The starting design was a 121-residue nanobody (VHH) directed at the microcin J25-processing protein McjB C-terminal domain-containing protein of Bradyrhizobium. Modeling could not place it on the target with confidence. All structures and binding outcomes described here were computed, not measured.

Target sequence (possibly one domain of the protein): MSMGIETIHYYANVFQHLRNLRFRRPRCLEDSVGGYLFLYPYIASLELLVGVKQPPFRAHAWLQSGDLILNDAKRAVEDYSVILRFEK

Starting design: QVQLVESGGGLVQAGGSLRLSCAASGYISGIKPMGWFRQAPGKEREGVAAMTLSTGNTLYADSVKGRFTISRDKGKNTVYLQMDSLKPEDTATYYCAAEPRGRDGSLKTQWGQGTQVTVSS

A model of the two together, with the target as the first chain:
Amino acid sequence: MSMGIETIHYYANVFQHLRNLRFRRPRCLEDSVGGYLFLYPYIASLELLVGVKQPPFRAHAWLQSGDLILNDAKRAVEDYSVILRFEK
Amino acid sequence: QVQLVESGGGLVQAGGSLRLSCAASGYISGIKPMGWFRQAPGKEREGVAAMTLSTGNTLYADSVKGRFTISRDKGKNTVYLQMDSLKPEDTATYYCAAEPRGRDGSLKTQWGQGTQVTVSS
């Protein structure tokens, strides 16, 4: 079952409260959520991903369509293990 | 908040071209997308083209691929939509949109007022 826009808004709010996670860049999660909601009408295959890596612990969020990383370089995400995936 | 001003719309014959501009004032994060939507009378608003400003990646609706090109002025918060090989089906109000990050963490899409494109047969 695909997640609706309201569900993405709910999880975006939850993740905003988890900003204490050591993210790769400030606001990468909220930027990716915003981009997801903005790009949603344009792309049949759109994913919002959250990944982690260690050591040291870091979290990162990004947007993907197929193999194309939309808002980051491929090398910036390739070391992360995906823990959350939101897809259209 | 960002303010978006569209220009470049008009009346054109089928097969013709138009270039739309969208100037953004105010703060826009370079990693947030900007793009174009359109709405014809009696239809839902649909996405046309988008660009992620930081990476330069572009995305197009299938109905406009090969005919429309989104671009930007580096160093300015202006995006363009070059529309070639226009068809009557492209007739719509075209809206510029941006996903600015508000200072309060808001994820609200910002919309321009729209510019009319009319393609006559």
């Amino acid at each position: 079952m695909s997640m609706g826009i309201e569900t993405i808004h709910y999880y975006a709010n939850v993740f905003q409260h988890l900003r204490n996670l050591r993210f790769r860049r400030p606001r990468c999660l909220e930027d990716s959520v915003g981009g997801y909601l903005f790009l949603y009408p344009y792309i049949a295959s759109l994913e919002l991903l959250v990944g982690v890596k260690q050591p040291p612990f870091r979290a990162h969020a990004w947007l993907q369509s197929g193999d194309l990383i939309l808002n980051d370089a491929k090398r910036a995400v390739e070391d992360y293990s995906v823990i959350l995936r939101f897809e259209k | 908040q960002v303010q978006l001003v569209e220009s470049g719309g008009g009346l054109v014959q089928a097969g013709g071209s138009l270039r739309l501009s969208c100037a953004a004032s105010g703060y826009i994060s370079g990693i947030k997308p900007m793009g174009w939507f359109r709405q014809a009378p009696g239809k839902e608003r649909e996405g046309v083209a988008a660009m992620t400003l930081s990476t330069g990646n572009t995305l197009y609706a299938d109905s406009v691929k090969g005919r429309f090109t989104i671009s930007r002025d580096k160093g300015k918060n202006t995006v363009y939509l070059q529309m070639d090989s226009l068809k009557p089906e492209d007739t719509a109000t075209y809206y510029c949109a941006a996903e600015p990050r508000g200072r309060d963490g808001s994820l609200k899409t910002q919309w321009g007022q729209g510019t009319q494109v009319t393609v006559s047969s």

Residues are numbered sequentially along each chain, without an antibody numbering scheme.

## Trial 1

Ala50Tyr and Thr55Ile enlarged two CDR2 residues of the binder, neither of which had a known target contact. The pair was predicted to render the binder less potent at binding the target. Its placement stayed uncertain, leaving no contacts to explain the decline.

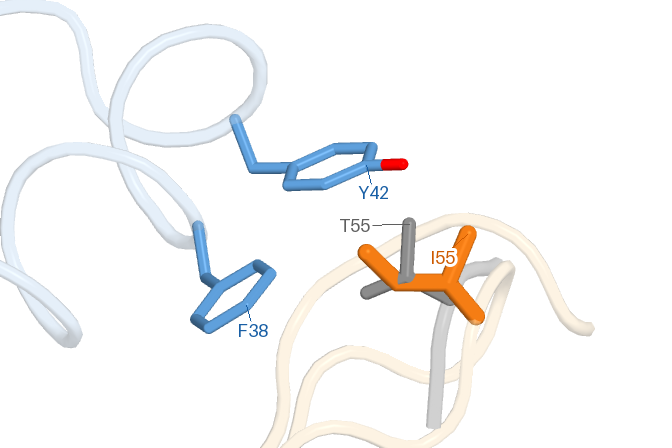
Thr55Ile near target Phe38 and Tyr42, with the old binder laid onto the new pose; close-ups show old side chains in gray, new ones in orange and target residues in blue. Only one of the repeated predictions is pictured each time, with dashes for its possible hydrogen bonds; only those that persist from model to model count as bonds in the text.

## Trial 2

Met34Trp and Gly35Ser altered neighboring CDR1 positions with no established partners on the target. Their predicted effect on binding was negative, and no reliable pose emerged. These positions usually face into the nanobody fold, so the added bulk may have been hard to accommodate.

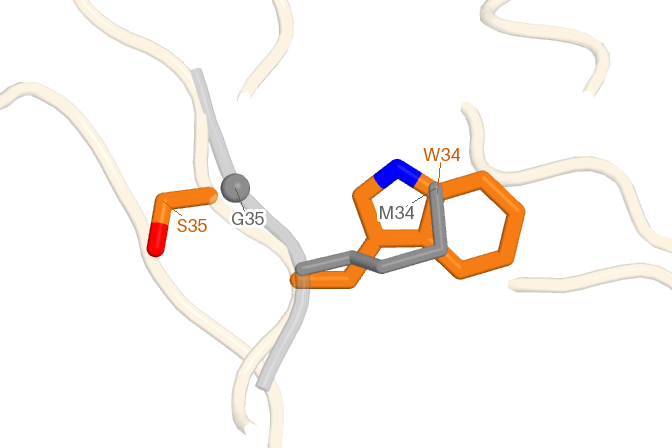
Met34Trp and Gly35Ser, with the old binder laid onto the new pose and no target residue close enough to draw.

## Trial 3

Pro33Ile in CDR1 and Glu99Phe in CDR3 replaced a rigid residue and an acidic one, both without defined contacts. The variant's affinity was estimated to be lower than that of the running best, still the starting design. The added hydrophobic surface did not settle the binder on any site.

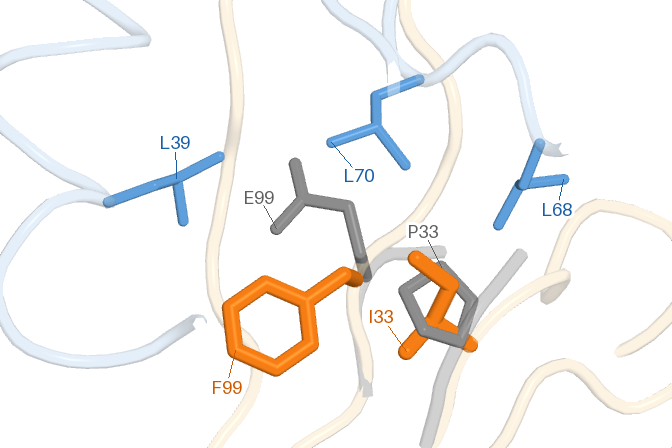
Pro33Ile and Glu99Phe near target Leu39, Leu68 and Leu70, with the old binder laid onto the new pose.

## Trial 4

Gly35Lys in CDR1 and Ala98Val in CDR3 enlarged two small residues whose relation to the target was unknown. In the model, they rendered the binder less potent. The pose remained unresolved, though crowding at the bases of the loops was one possible cause.

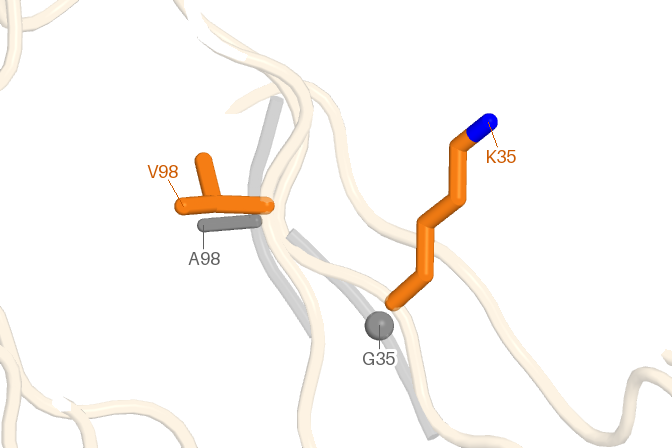
Gly35Lys and Ala98Val, with the old binder laid onto the new pose and no target residue within drawing range.

## Trial 5

Ala50Thr and Thr55Asn placed small polar side chains at the CDR2 positions of trial 1, where contacts were still undefined. The computed effect on binding was negative. Without a dependable complex, no structural reason could be assigned.

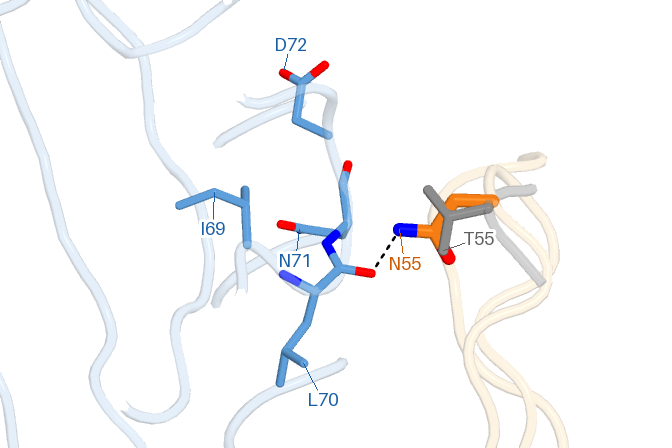
Thr55Asn with target Ile69, Leu70, Asn71 and Asp72.

## Trial 6

Asn57Trp added a large ring to CDR2, and Ala98Gly removed a methyl group from CDR3; neither original residue had an identifiable partner. Affinity was estimated to fall below that of the running best. The variant also lacked a trustworthy pose, and the loss went unexplained.

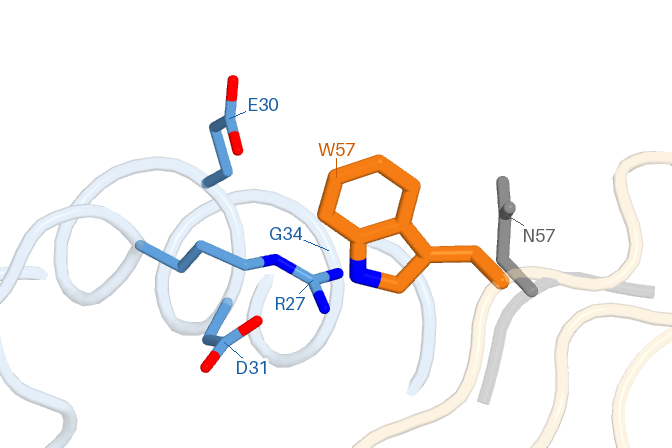
Asn57Trp near target Arg27, Glu30, Asp31 and Gly34, with the old binder laid onto the new pose.

## Trial 7

Gly35Asp in CDR1 and Thr109Trp in CDR3 introduced an acid and a bulky aromatic at positions with no assigned contacts. They were predicted to render the binder less potent, and its position remained in doubt. Every replacement of binder Gly35 had now accompanied a decline, which suggested limited room there, although none was tested alone.

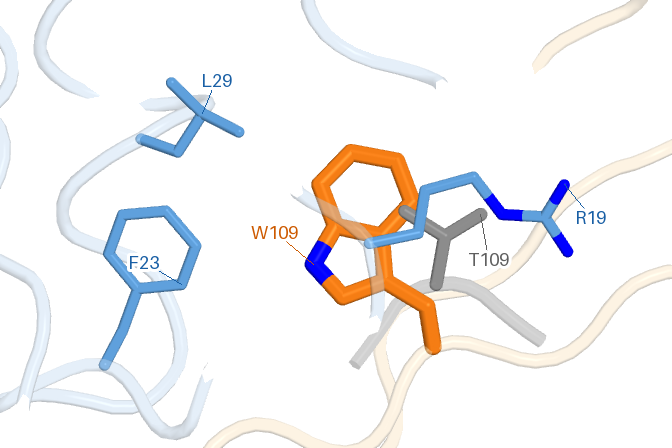
Thr109Trp near target Arg19, Phe23 and Leu29, with the old binder laid onto the new pose.

## Trial 8

Pro33Ile in CDR1 was combined with Pro100Tyr in CDR3, replacing two prolines with no known target contacts. The predicted effect on binding was positive, and this variant became the running best.

The binder now took up a defined pose. Its Ile33 rested against Phe38 and Leu39 on a target helix, a nonpolar surface suited to a branched hydrocarbon side chain. Binder Tyr100 made no consistent contact and may have acted through the shape of CDR3. Pro33Ile had not sufficed alongside Glu99Phe in trial 3, so the gain could be credited only to the pair.

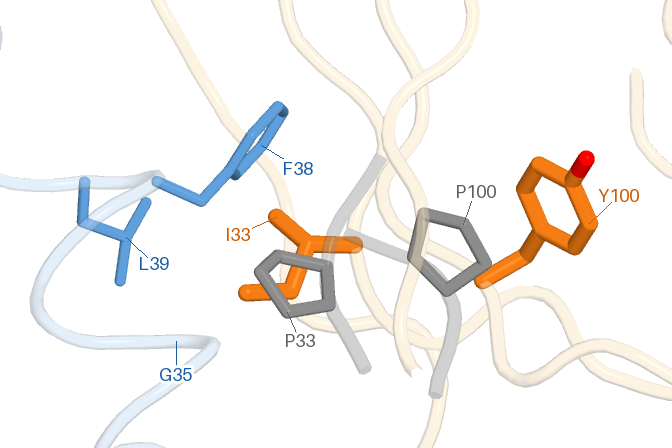
Pro33Ile and Pro100Tyr with target Gly35, Phe38 and Leu39.

## Trial 9

Asn57Tyr changed a CDR2 residue that lay against target Leu68 and hydrogen-bonded to the backbone of target Ile69. Arg101Lys changed a CDR3 residue that formed salt bridges with target Glu30 and Asp31 and touched the like-charged Arg27. The variant's affinity was estimated to be far lower than that of the running best.

The defined pose was lost. Tyrosine probably could not reproduce the short amide's backbone bond, and lysine, though still positive, may have bridged the acids less well than arginine's broad guanidinium group.

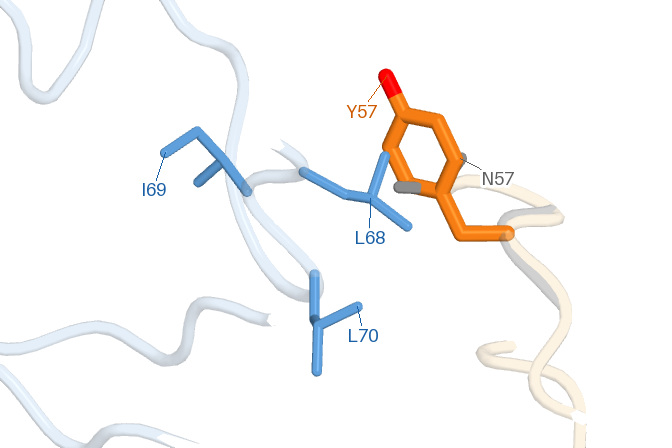
Asn57Tyr near target Leu68, Ile69 and Leu70, with the variant laid onto the earlier design's pose.

## Trial 10

Ile33Ala shortened the CDR1 side chain covering target Phe38 and Leu39. Glu99Arg reversed the charge of a CDR3 residue that touched target Gly34 and Phe38 and hydrogen-bonded to the backbone of target Gly35. Together they were predicted to render the binder far less potent.

The binder could no longer be placed reliably. Lost nonpolar contact and a longer, positive side chain beside the helix were both plausible causes.

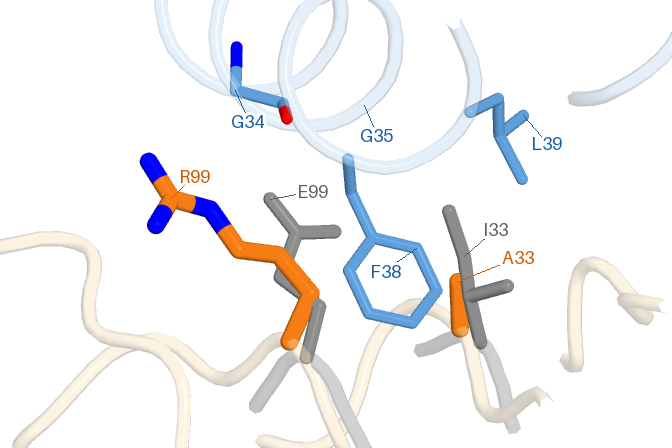
Ile33Ala and Glu99Arg with target Gly34, Gly35, Phe38 and Leu39.

## Trial 11

Gly105Asn and Leu107Tyr both lay in CDR3, where the glycine had grazed target Glu30 and the leucine had leaned against it. Their modeled effect on binding was positive, and both were carried forward.

Binder Tyr107 spread across target Glu30, Asp31 and Gly34 and hydrogen-bonded to Asp31, while binder Asn105 only brushed target Arg27. Binder Ile33 also reached target Gly35. A ring with a polar tip plausibly suited this acidic helix face better than leucine did, although it was not tested alone. The gain came despite the loss of binder Lys32's salt bridge to target Asp31, binder Arg101's to target Glu30, and binder Glu99's backbone hydrogen bond.

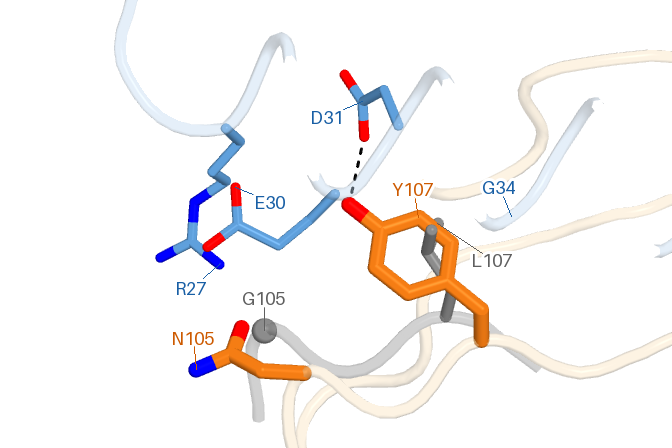
Gly105Asn and Leu107Tyr with target Arg27, Glu30, Asp31 and Gly34.

## Trial 12

Ile33Val trimmed the CDR1 residue touching target Gly35 and Phe38, and Leu59Arg replaced a CDR2 residue set against target Ile43 and Leu70. Affinity was estimated to be far below that of the running best.

No dependable pose remained. A charge among nonpolar loop residues was probably costly, and valine may have reached the helix less well.

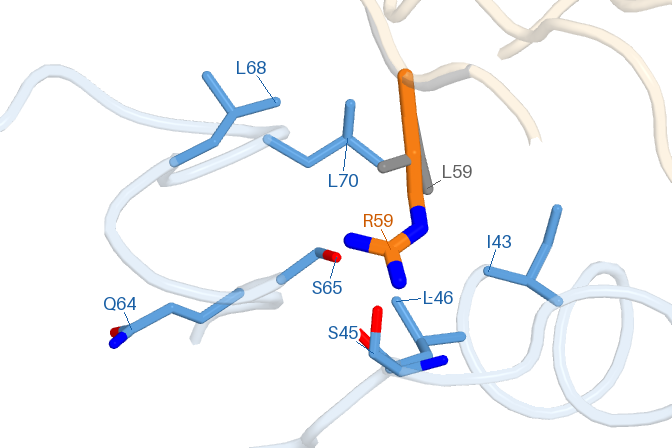
Leu59Arg near target Ile43, Ser65, Leu68 and Leu70, with the variant laid onto the earlier design's pose.

## Trial 13

Glu99Tyr and Tyr107Trp enlarged two CDR3 residues. The glutamate had touched target Gly34 and Phe38, and the tyrosine had covered target Glu30, Asp31 and Gly34, hydrogen-bonding to Asp31. The pair was predicted to render the binder far less potent.

The pose again became uncertain. The larger rings may have crowded the helix, and tryptophan lacked the hydroxyl that tyrosine could offer an acid.

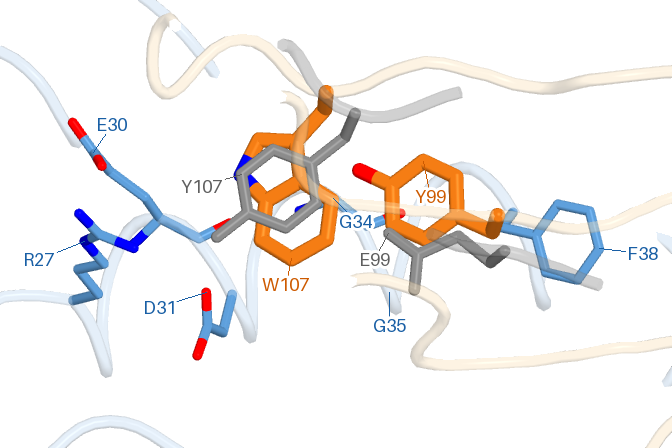
Glu99Tyr and Tyr107Trp with target Glu30, Asp31, Gly34 and Phe38.

## Trial 14

Ala50Pro changed a CDR2 residue that only just reached target Leu39, and Thr109Ser removed a methyl group from a CDR3 residue touching target Phe38. The predicted effect on binding was positive, making this variant the running best.

Binder Pro50 nestled against target Leu39 and Ile43, and binder Ser109 kept the Phe38 contact. Binder Ile33 and framework Phe37 gained contact with target Leu39, as did binder Asn57 with target Leu68, while binder Glu99 left target Gly34. The compact proline ring may have filled a small nonpolar gap, though its contribution could not be separated from the serine's.

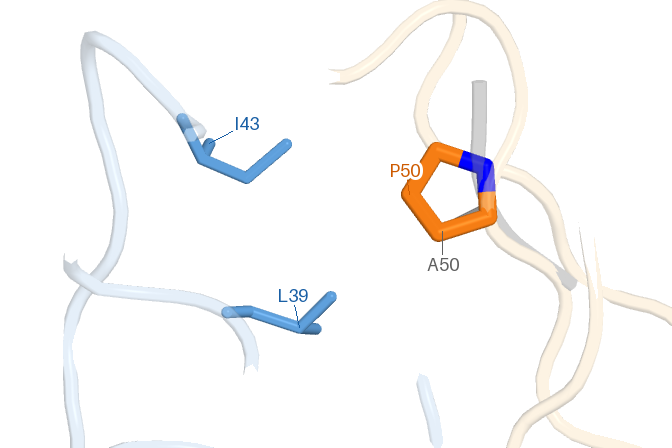
Ala50Pro with target Leu39 and Ile43.

## Trial 15

Asn57Ile and Leu59Met both fell in CDR2. The asparagine had touched target Leu68 and Leu70 and bonded to the Ile69 backbone, while the leucine had contacted target Ile43, Ser65, Leu68 and Leu70. The variant's affinity was estimated to be far lower than that of the running best.

Binder Ile57 kept both leucine contacts but lost the hydrogen bond, and binder Met59 retained only target Ile43 and Ser65. Hydrophobicity alone apparently could not replace a polar anchor and a well-fitted shape.

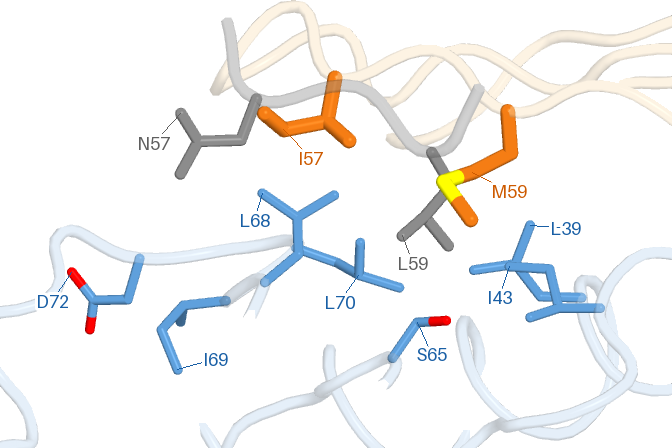
Asn57Ile and Leu59Met with target Ile43, Ser65, Leu68, Ile69 and Leu70.

## Trial 16

Thr52Ile replaced a CDR2 residue that touched target Leu70 and Asn71 and hydrogen-bonded to the Leu70 backbone. Leu59Phe put a ring at the position contacting target Ile43, Ser65, Leu68 and Leu70. In the model, they rendered the binder far less potent.

Binder Ile52 kept its neighbors but had no hydroxyl for the bond. Binder Phe59 lost both target leucines, and binder Pro50 lost target Ile43. A new bond from binder Asn57 to the target Leu70 backbone evidently did not offset these losses.

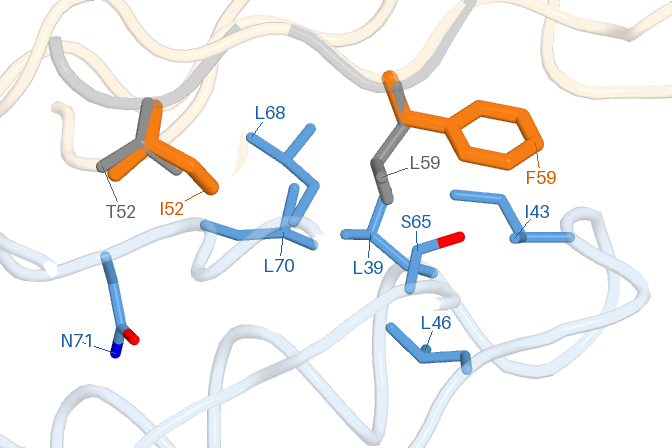
Thr52Ile and Leu59Phe with target Ile43, Ser65, Leu68, Leu70 and Asn71.

## Trial 17

Pro50Leu enlarged the CDR2 residue adjoining target Leu39 and Ile43, and Ser109Asp placed a charge at the CDR3 position touching target Phe38. The computed effect on binding was strongly negative.

The pose shifted, and neither new residue held a stable contact. Binder Ile33, Phe37 and Thr52 parted from target Gly35, Leu39 and Leu70, respectively. Leucine may have overfilled the gap, and a carboxylate was probably a poor neighbor for the phenyl ring.

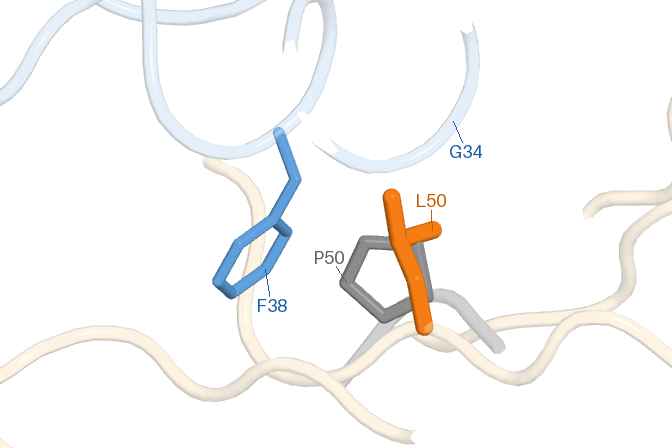
Pro50Leu near target Gly34 and Phe38, with the old binder laid onto the new pose.

## Trial 18

In CDR2, Ser54Asp changed a residue in marginal contact with target Asn71, and Leu59Gln changed the one meeting target Ile43, Ser65, Leu68 and Leu70. Affinity was estimated to be close to that of the running best, which was retained.

Binder Asp54 had no lasting contact. Binder Gln59 lost target Leu70 but kept the other neighbors, including Leu68, and hydrogen-bonded to Ser65. Binder Asn57 gained a bond to the target Asp72 backbone. These polar gains may have balanced the lost nonpolar contact.

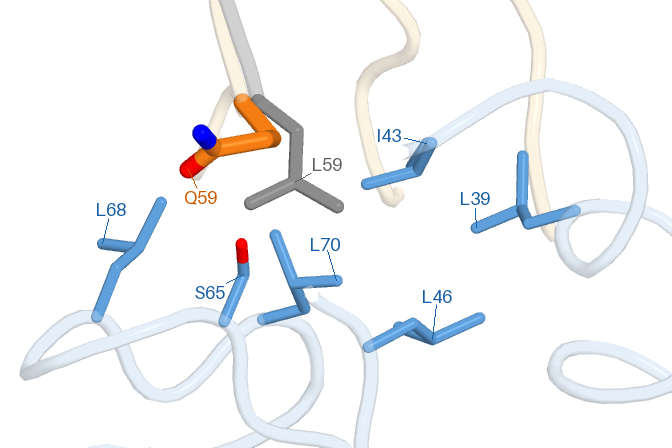
Leu59Gln with target Ile43, Ser65, Leu68 and Leu70.

## The final design and what the target favors

The best design overall came from trial 14 and carried Pro33Ile, Ala50Pro, Pro100Tyr, Gly105Asn, Leu107Tyr and Thr109Ser. It was predicted to bind far better than the starting design, through a confidently modeled interface.

Final design: QVQLVESGGGLVQAGGSLRLSCAASGYISGIKIMGWFRQAPGKEREGVAPMTLSTGNTLYADSVKGRFTISRDKGKNTVYLQMDSLKPEDTATYYCAAEYRGRDNSYKSQWGQGTQVTVSS

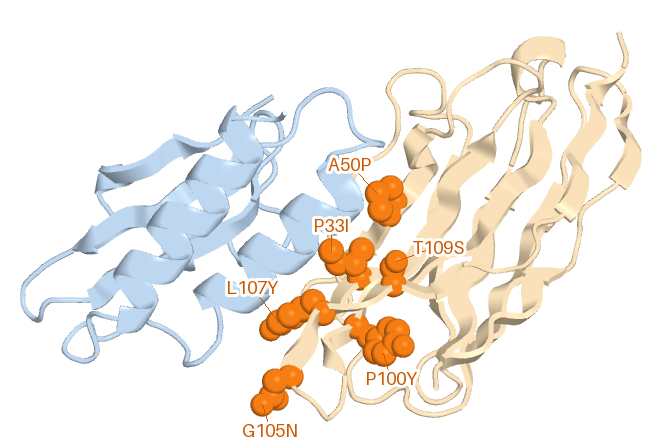
The final complex, with the target in pale blue, the binder in pale orange and side chains that differ from the start as orange spheres.

The predictions favored close-fitting coverage of target Phe38, Leu39, Tyr42 and Ile43. Binder Ile33 and the compact Pro50 supplied nonpolar surface, while binder Ala97, Glu99 and the small, neutral Ser109 bordered target Phe38. The framework also took part: binder Phe37 and Trp111 met target Phe38 and Tyr42, binder Arg45 lay against Tyr42, and binder Gly47 formed a backbone-to-backbone hydrogen bond with it.

At the acidic end of the target helix, the models favored a hydrogen-bonding aromatic, binder Tyr107, over Glu30, Asp31 and Gly34. Binder Lys32 again formed a salt bridge with target Asp31 in the final complex, and binder Arg101 lay against target Arg27. Along the target loop from Leu68 to Asp72, short polar side chains were preferred, with binder Thr52, Thr55 and Asn57 bonding to the backbone. Binder position 59 suited leucine, and glutamine appeared tolerable.

Since all substitutions were paired, the cautions remain inferences. The predictions argued against shrinking binder Ile33, enlarging Pro50, Glu99 or Tyr107, and placing charge at 59 or 109. They also disfavored methionine or phenylalanine at 59, and trading the hydrogen bonds of Thr52 and Asn57 for hydrophobic bulk.